# Fitting a nanobody to a PilZ domain-containing protein

A tryptophan, the only one in the target sequence, sits on a beta strand between a valine and a glutamate. The target is a PilZ domain-containing protein from Vibrionaceae, and our binder is a nanobody that lies against this strand and its neighbours. All structures and changes in binding described here are computed predictions, and none has been measured.

Target sequence: MEQKKSQQQAQDTDQEEEEQKRSFFRLRYLEQDMPFIVCGNSTFKVCEVSEHGIRISVKDKVEPEEPVAGTIQFESGVWEIQGRTIRREEDELIIQLFQPIELKLINGEQLRLRRKYSRD

Starting nanobody: QGQLVESGGGLVQPGGSLRLSCADAGDTFSKHVMAWYRQAPGKERELVARILTNGVTYYADFVKGRFTISRDNAKSTLYLQMNSLKPEDTAMYYCAREDARRNGPSNKYWGQGTRVTVSA

Predicted structure:
């Protein structure tokens, strides 16, 4: 009985590791860590970044004009983006980028957050 | 592409204040993203604050409302008002010109720095 549970847990762990490897370039921010994107005169919080897309919060704000063009501030520097809105999910706007974000920028953000929330 | 010259550093007691200045000798100051970085002995250079061409600001988490970045485009000068200084703020402070890039880290042009020492 316990052996069957152990085999099932091992299989589930392998699947989770495969999914993590495939999505390691997607970063979802906690509210307090969200960077900003500036689009013209408007500023939005960035909820999630990936190589080919971003999610921004439009809560209580007018959505940016298409094509979406703006500047995201990362700790390591600033990044200019252009993209199109794919859809809206509640207060989040999903934007597909015309040019991918360089993975070094996303990795740098992951490292910053890891350091911020480590013991030290 | 002018030289950046920082000033205003010095020795101050804990809880004290300093105002750093960074003069840009060039004539394109208003077109650049500007930032303050700092480097404590034995540590890597870290972002303190950034201000975009449209005045939007960003502060590192350790600032916690104690510092204010500002710019005067007419005088081609960047400022950092530092209040409630702590011994942990002891570092060389560098002015930087940061230009956004779509395909790489921001280009940074550094000043030579001004020293801030906070000790009793």
């Amino acid at each position: 009985m316990e052996q069957k549970k152990s085999q099932q847990q091992a299989q589930d762990t392998d699947q989770e590791e495969e999914e993590q490897k495939r999505s390691f370039f997607r970063l979802r921010y906690l509210e307090q860590d969200m960077p900003f994107i500036v689009c013209g005169n408007s500023t939005f919080k960035v909820c999630e970044v990936s190589e080919h897309g971003i999610r921004i919060s439009v809560k209580d704000k007018v959505e940016p004009e298409e094509p979406v063009a703006g500047t995201i501030q990362f700790e390591s520097g600033v990044w200019e983006i252009q993209g199109r809105t794919i859809r809206r999910e509640e207060d989040e706007l999903i934007i597909q980028l015309f040019q991918p974000i360089e993975l070094k920028l996303i990795n740098g953000e992951q490292l910053r957050l890891r350091r911020k929330y480590s013991r030290d | 592409q002018g030289q950046l010259v920082e000033s205003g550093g010095g020795l101050v007691q804990p809880g004290g204040s300093l105002r750093l200045s960074c003069a840009d000798a060039g004539d394109t100051f208003s077109k650049h993203v500007m930032a303050w970085y700092r480097q404590a002995p034995g540590k890597e250079r870290e972002l303190v604050a950034r201000i975009l061409t449209n005045g939007v600001t960003y502060y590192a988490d350790f600032v916690k409302g104690r510092f204010t970045i500002s710019r005067d485009n007419a005088k081609s000068t960047l400022y950092l008002q530092m209040n409630s200084l702590k011994p942990e703020d002891t570092a060389m402070y560098y002015c930087a010109r940061e230009d956004a890039r779509r395909n790489g880290p921001s280009n940074k042009y550094w000043g030579q720095g001004t020293r801030v020492t906070v000790s009793a």

Residues are numbered sequentially along each chain, without an antibody numbering scheme. At the start, the binder's CDR2 loop meets target Val38 and the stretch from Gln73 to Val78, while its CDR3 loop runs from target Ser76 to Gln82. Each round makes one or two swaps in the running best and compares the result with it.

## CDR2 and the turn around target Ser76

Round 1. With V56N and K108A, the binder is expected to bind less tightly than the starting design. Binder Val56, in CDR2, only grazes target Val38, Thr43 and Gln73, while binder Lys108, in CDR3, hydrogen-bonds to the backbone of target Ser76. Alanine has no side-chain donor, so that bond may be lost. The variant cannot be placed reliably on the target, however, and either swap could be responsible.

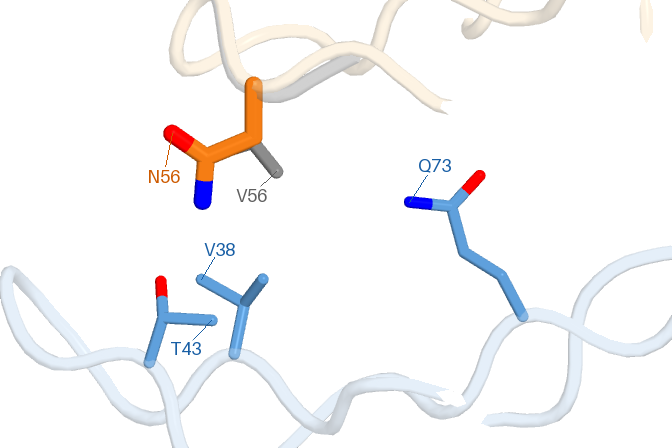
V56N laid onto the earlier pose, with the old side chain gray, the new one orange, and target Val38, Thr43 and Gln73 blue. Dashes in these pictures mark polar contacts in a single prediction; the description keeps to bonds found in a majority of the models.

Round 2. The binder with V56T should bind less avidly than the running best. Threonine keeps valine's branched shape but trades a methyl for a hydroxyl, near target Val38, Thr43 and Gln73. A hydroxyl that gives up water needs a new partner, and perhaps it finds none in this design. Without a dependable pose, that remains an inference.

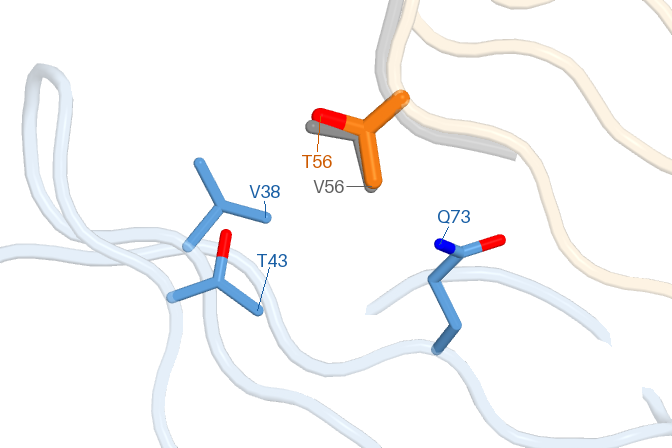
V56T laid onto the earlier pose, beside target Val38, Thr43 and Gln73.

Round 3. Carrying V56D and R102Y, the binder is predicted to bind worse than the running best. Aspartate brings a charge near hydrophobic target Val38. In CDR3, binder Arg102 rests against target Glu80 and Gln82, and tyrosine removes a positive charge from beside that glutamate. Both changes are plausible costs, but the new contacts are too uncertain to separate them.

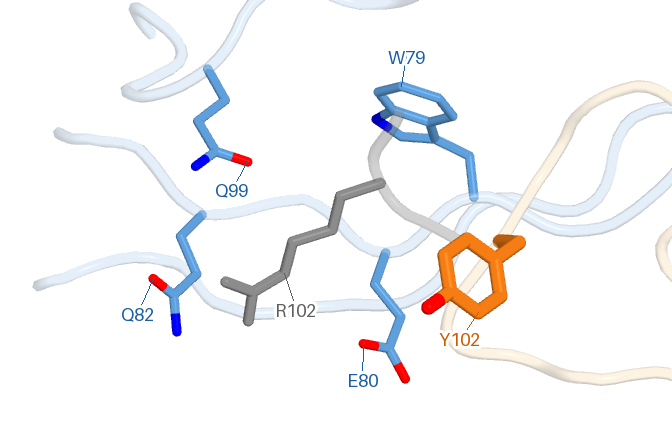
R102Y laid onto the earlier pose, with target Trp79, Glu80, Gln82 and Gln99.

Round 4. The R50I and R102E swaps compromise predicted affinity. Binder Arg50, in CDR2, hydrogen-bonds to the backbone of target Phe74 and Glu75 and lies against Gly77 and Val78. Isoleucine has neither its reach nor its donors. Meanwhile, glutamate at binder position 102 would face the like charge of target Glu80. No clear pose emerges to show which matters more.

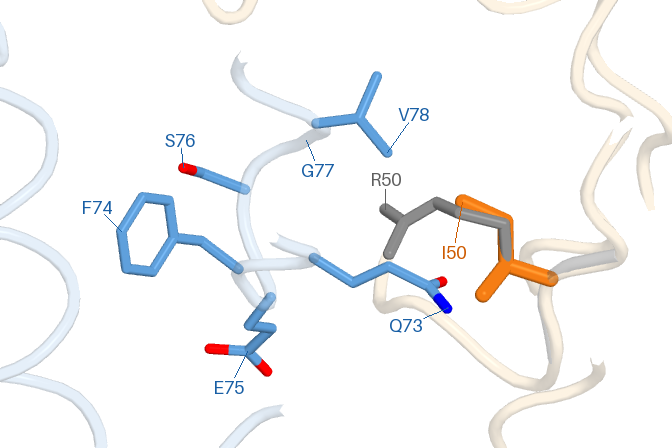
R50I laid onto the earlier pose, along target Gln73 through Val78.

## CDR3 near target Trp79, and CDR2 near target Gln73

Round 5. N103L with G104H gives a worse binder, by prediction. In CDR3, binder Asn103 brushes target Trp79, Gln99 and Glu102, and binder Gly104 skims the same tryptophan and glutamate. The variant's placement is unresolved. Histidine may crowd the loop or restrict a bend that glycine allows, though the leucine could equally be at fault.

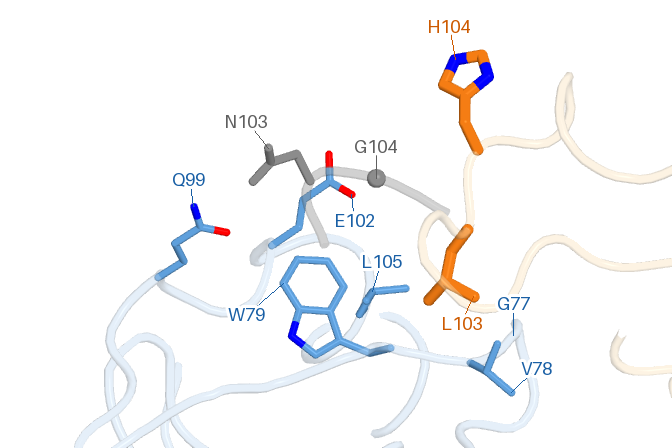
N103L and G104H laid onto the earlier pose, near target residues including Trp79, Gln99 and Glu102.

Round 6. Set against the running best, R101P is computed to underperform. Binder Arg101 makes only glancing contact with target Val78, Trp79 and Glu80, and the variant has no trustworthy pose, so contacts explain little. Proline restricts the backbone and removes its amide hydrogen, which may distort CDR3.

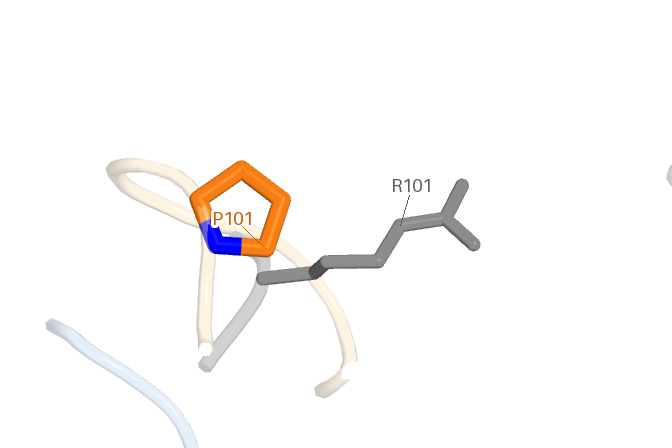
R101P, with no target residue close enough to be drawn.

Round 7. With R50Q and P105H, the binder is expected to bind less tightly. Glutamine can donate hydrogen bonds, but it is neutral and shorter than binder Arg50, and may not reach the backbone of target Phe74 and Glu75. Binder Pro105 hardly meets target Glu102, yet its ring may help shape CDR3. Neither idea can be checked against a reliable pose, and the starting design remains the running best.

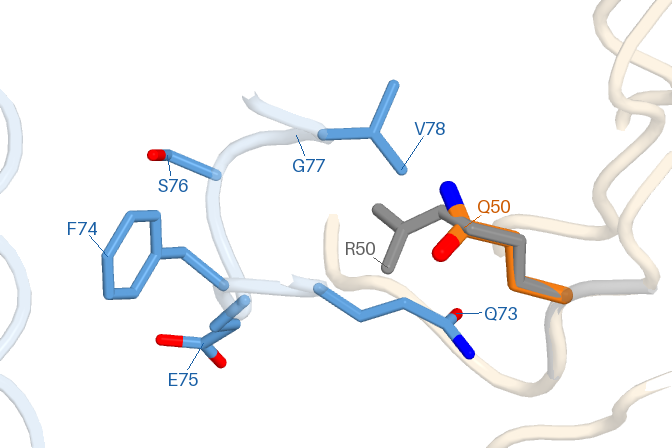
R50Q laid onto the earlier pose, along target Gln73 through Val78.

Round 8. The binder with L52F and N103G should bind more avidly than the running best. In CDR2, binder Leu52 touches target Val38 and Gln73. Phenylalanine keeps both and extends to target Phe36, Thr71 and Val78, as a broad, flat ring can on the face of a sheet. Binder Gly103, like the asparagine before it, only brushes target Trp79, Gln99 and Glu102.

The neighbours adjust too. Binder Val56 and Tyr58 settle against target Phe36, and binder Arg50 gains a hydrogen bond to target Gln73. In the binder's framework, Leu47 and Asp61 lose their packing against target Glu75 and Lys116, respectively. The contacts point toward the ring, but neither swap is tested alone. Both are carried forward.

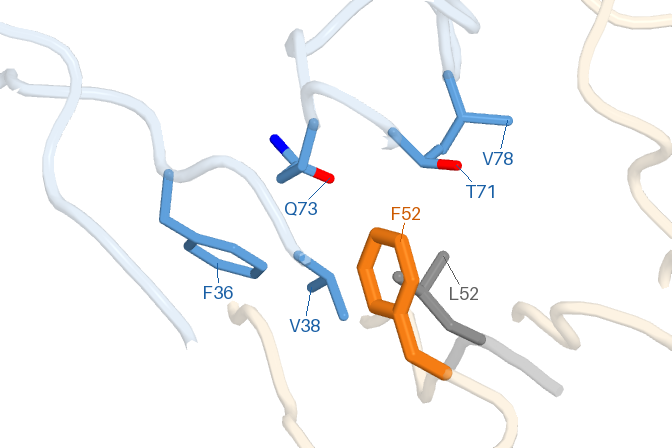
L52F among target Phe36, Val38, Thr71, Gln73 and Val78.

## CDR1 and the hairpin from target Phe36 to Thr43

Round 9. Carrying V33T, the binder is predicted to bind worse than the new running best. Binder Val33, in CDR1, lies just within reach of target Val78. Threonine puts a hydroxyl on the same branched frame, but with such a faint contact before and no settled pose after, the reason for the loss is unclear.

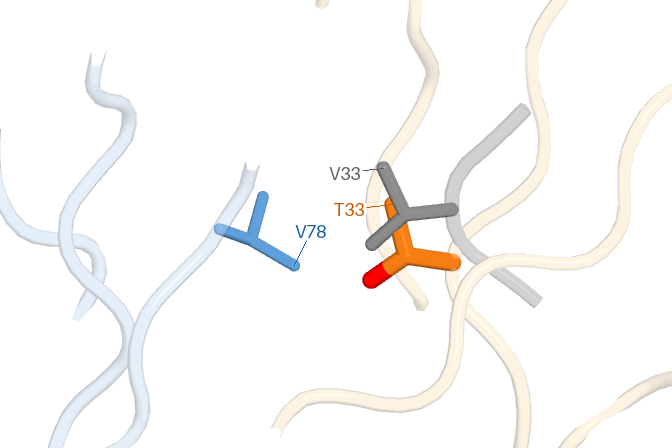
V33T beside target Val78.

Round 10. The N54D and S106N swaps severely compromise predicted affinity. Binder Asn54, in CDR2, lightly touches target Val38, Gly40, Asn41 and Thr43, and aspartate replaces its amide donor with a negative charge. Binder Ser106, in CDR3, nestles against target Val78 and hydrogen-bonds to its backbone, an arrangement that the larger asparagine may not fit. The variant's own contacts are undetermined, so either swap may contribute.

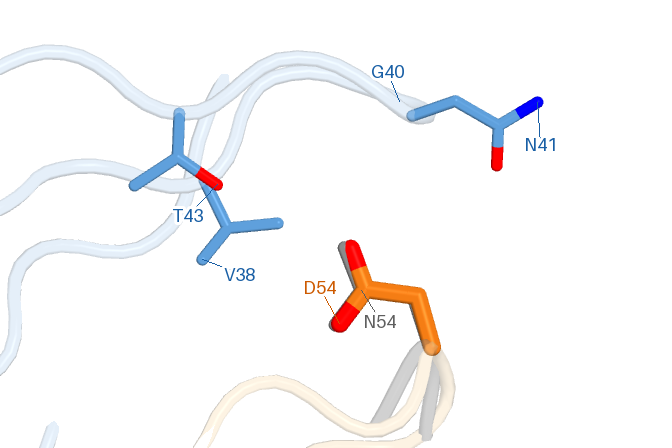
N54D laid onto the earlier pose, with target Val38, Gly40, Asn41 and Thr43.

Round 11. T57F with G103K gives a far worse binder, as modelled. Binder Thr57, in CDR2, grazes target Phe36, and binder Gly103 sits at the margin of target Trp79, Gln99 and Glu102. Both swaps add considerable bulk, which may disturb the loops, and no convincing pose results. Putting a ring near a target ring does not guarantee that the two will stack.

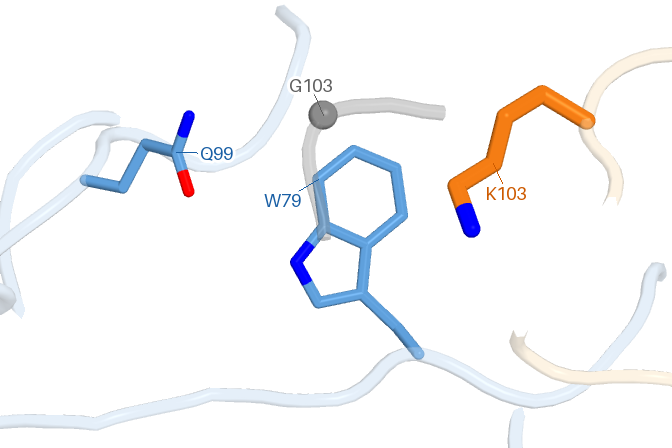
G103K laid onto the earlier pose, near target Trp79 and Gln99.

Round 12. Set against the running best, V56T with N107R is computed to outperform it. Binder Thr56 keeps valine's packing against target Phe36 and adds a hydrogen bond to target Thr43. Nearby, binder Asn54 now rests on target Val38 and also bonds to Thr43. Binder position 107, in CDR3, has no steady target contact before or after.

Recall that V56T alone is unfavourable in round 2. Since round 8, this position has leaned on target Phe36, which may line the hydroxyl up with a partner. An indirect effect of binder Arg107 cannot be excluded, and both swaps go forward.

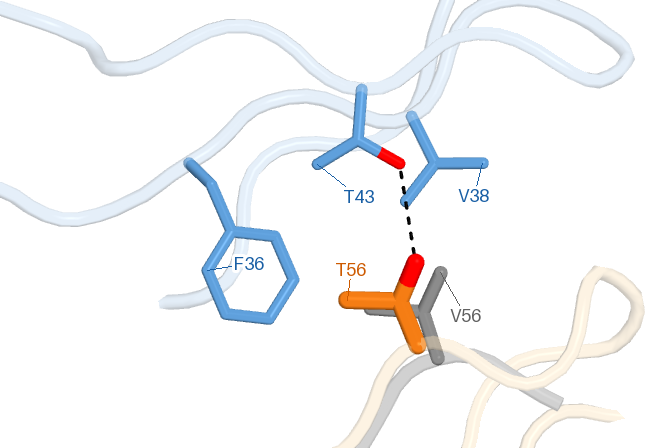
V56T with target Phe36, Val38 and Thr43.

Round 13. With V33N, the binder is expected to bind far more tightly. Binder residue 33 merely trades a faint contact with target Val78 for one with target Thr71, and the larger changes lie elsewhere. Binder Asn54 gains packing against target Asn41 and a hydrogen bond to its backbone. Binder Arg50 loses its bond to the backbone of target Phe74 and its packing against Gln73 and Gly77, while binder Asp61 approaches the like charge of target Glu75.

These mixed changes do not fully explain so large a gain. Unlike valine and threonine, asparagine is unbranched at its beta carbon, and it may let CDR2 settle toward the target hairpin. V33N joins the running best.

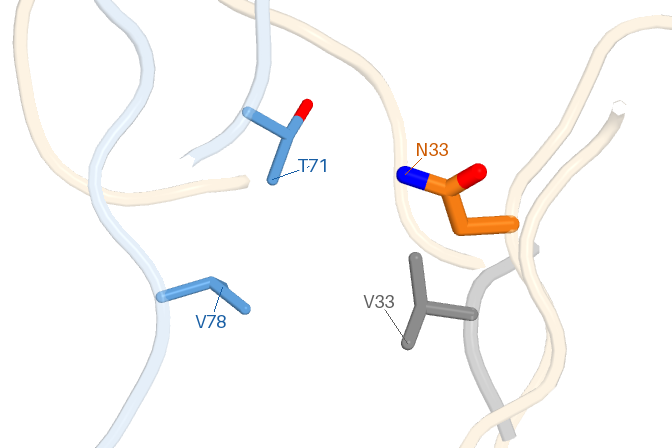
V33N with target Thr71 and Val78.

## CDR2 and CDR3 across the target's strands

Round 14. The binder with R50S should bind far less avidly than the running best. Before the swap, binder Arg50 still hydrogen-bonds to target Gln73 and lies against Val78. After it, the pose shifts: binder Ser50 bonds to target Arg114, and binder Asn54 loses its packing against target Val38. This single swap suggests that arginine's long side chain helps hold the nanobody in register.

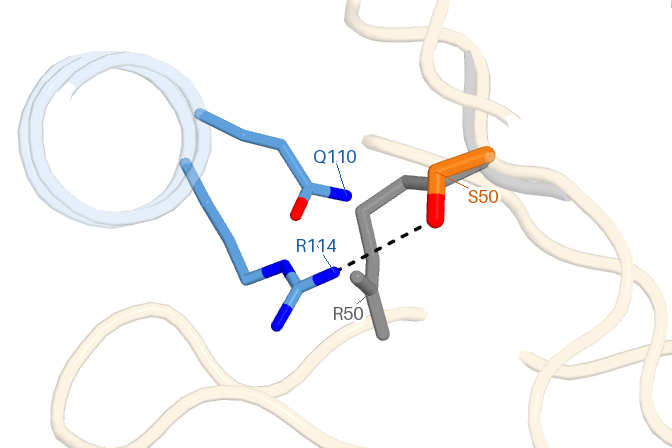
R50S, with the old binder laid onto the new pose, near target Gln110 and Arg114.

Round 15. Carrying T56P, the binder is predicted to bind far worse. Binder Thr56 now fits against target Phe36 and Val38 while hydrogen-bonding to Thr43. Proline has no hydroxyl and constrains the backbone, so it probably sacrifices the bond and alters the CDR2 turn, although its placement is uncertain.

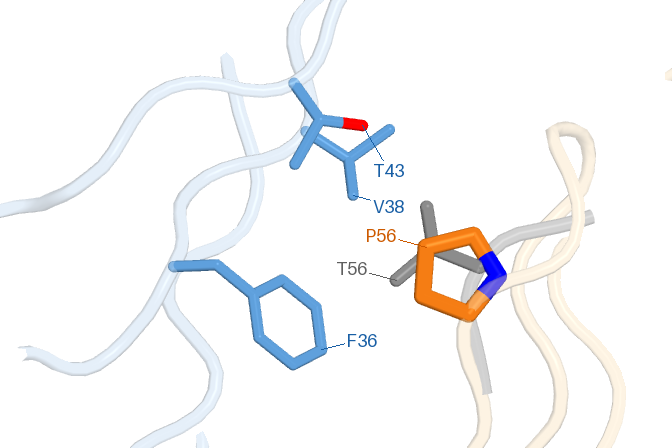
T56P with target Phe36, Val38 and Thr43.

Round 16. The Y58R and R102I swaps sharply reduce modelled affinity. Binder Tyr58 lies against target Phe36 and Gln73, where a flexible, charged arginine is probably a poor substitute for a ring. Binder Arg102 rests on target Gln82, which the shorter isoleucine may not reach. The variant has no dependable pose, and the loss cannot be assigned to one swap.

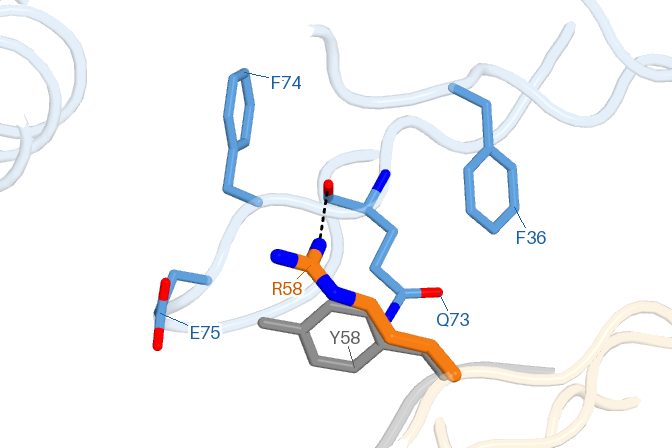
Y58R with target Phe36, Gln73, Phe74 and Glu75.

Round 17. A100T brings essentially no change in predicted binding. In CDR3, binder Ala100 by now only skims target Glu80, whereas threonine sits against it. The added contact may simply offset the cost of partly burying polar groups. The running best keeps alanine.

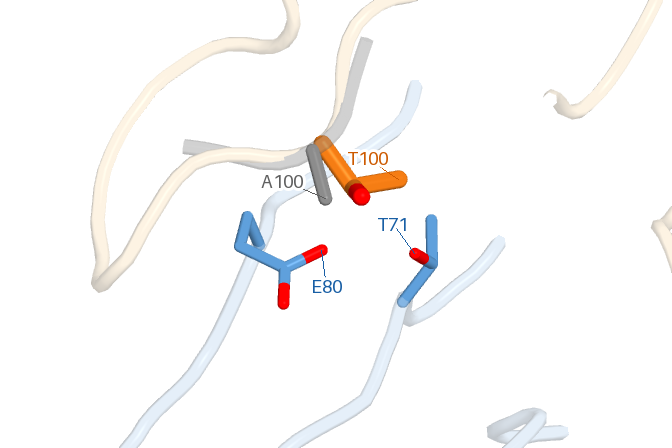
A100T with target Thr71 and Glu80.

Round 18. Set against the running best, R50K with T53V is computed to fall far short. Lysine keeps the charge of binder Arg50 but lacks its flat guanidinium group, and may not reproduce its bond to target Gln73 or its fit against Val78. Valine removes the hydroxyl of binder Thr53, a CDR2 residue that just reaches target Gly40. The new contacts are unresolved, so the lysine alone cannot be blamed, and neither swap is kept.

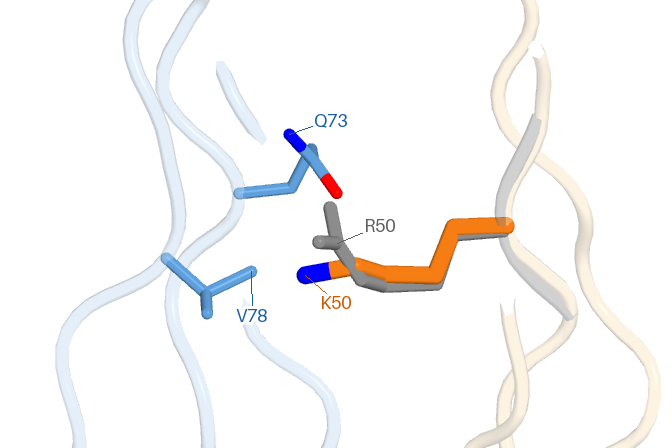
R50K laid onto the earlier pose, with target Gln73 and Val78.

## The whole interface

The overall best is the design from round 13, carrying V33N, L52F, V56T, N103G and N107R. It is predicted to bind far better than the start, and its interface is modelled with confidence.

Final nanobody: QGQLVESGGGLVQPGGSLRLSCADAGDTFSKHNMAWYRQAPGKERELVARIFTNGTTYYADFVKGRFTISRDNAKSTLYLQMNSLKPEDTAMYYCAREDARRGGPSRKYWGQGTRVTVSA

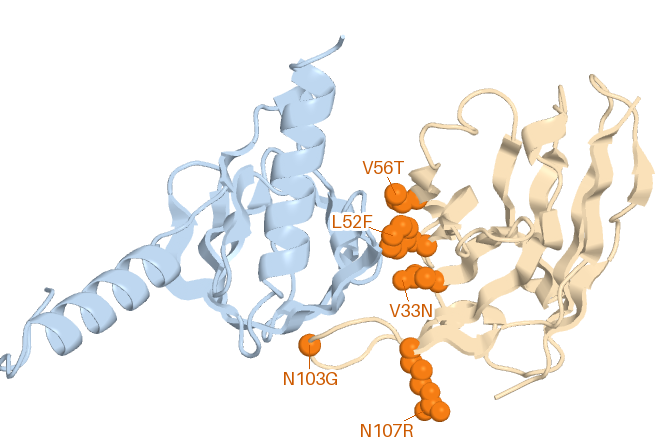
The final complex, with the target pale blue, the binder pale orange and the side chains that differ from the start as orange spheres.

The predictions favor a CDR2 that combines aromatic packing with neutral hydrogen-bonding groups. Binder Phe52 covers target Phe36, Val38, Thr71 and Gln73, and binder Tyr58 adds a ring against the same phenylalanine and glutamine. Binder Asn54 and Thr56 both bond to target Thr43, with the asparagine also reaching the backbone of target Asn41. At binder position 50 they favor arginine, bonded to target Gln73 and resting on Val78. In CDR1 they prefer asparagine at position 33 to valine or threonine, despite its slight contact.

In CDR3, the predictions favor compact residues along the tryptophan's strand. Binder Gly104 pairs backbone to backbone with target Glu80, binder Pro105 lies on target Trp79, and binder Ser106 hydrogen-bonds to target Glu80. Beside them, binder Arg102 reaches target Gln82.

They disfavor shortening binder Arg50 and placing proline at binder position 56 or 101. On the weaker evidence of paired swaps, they also disfavor acidic side chains at binder positions 54, 56 and 102, loss of the ring at 58, and added bulk at 57 or from 103 to 106.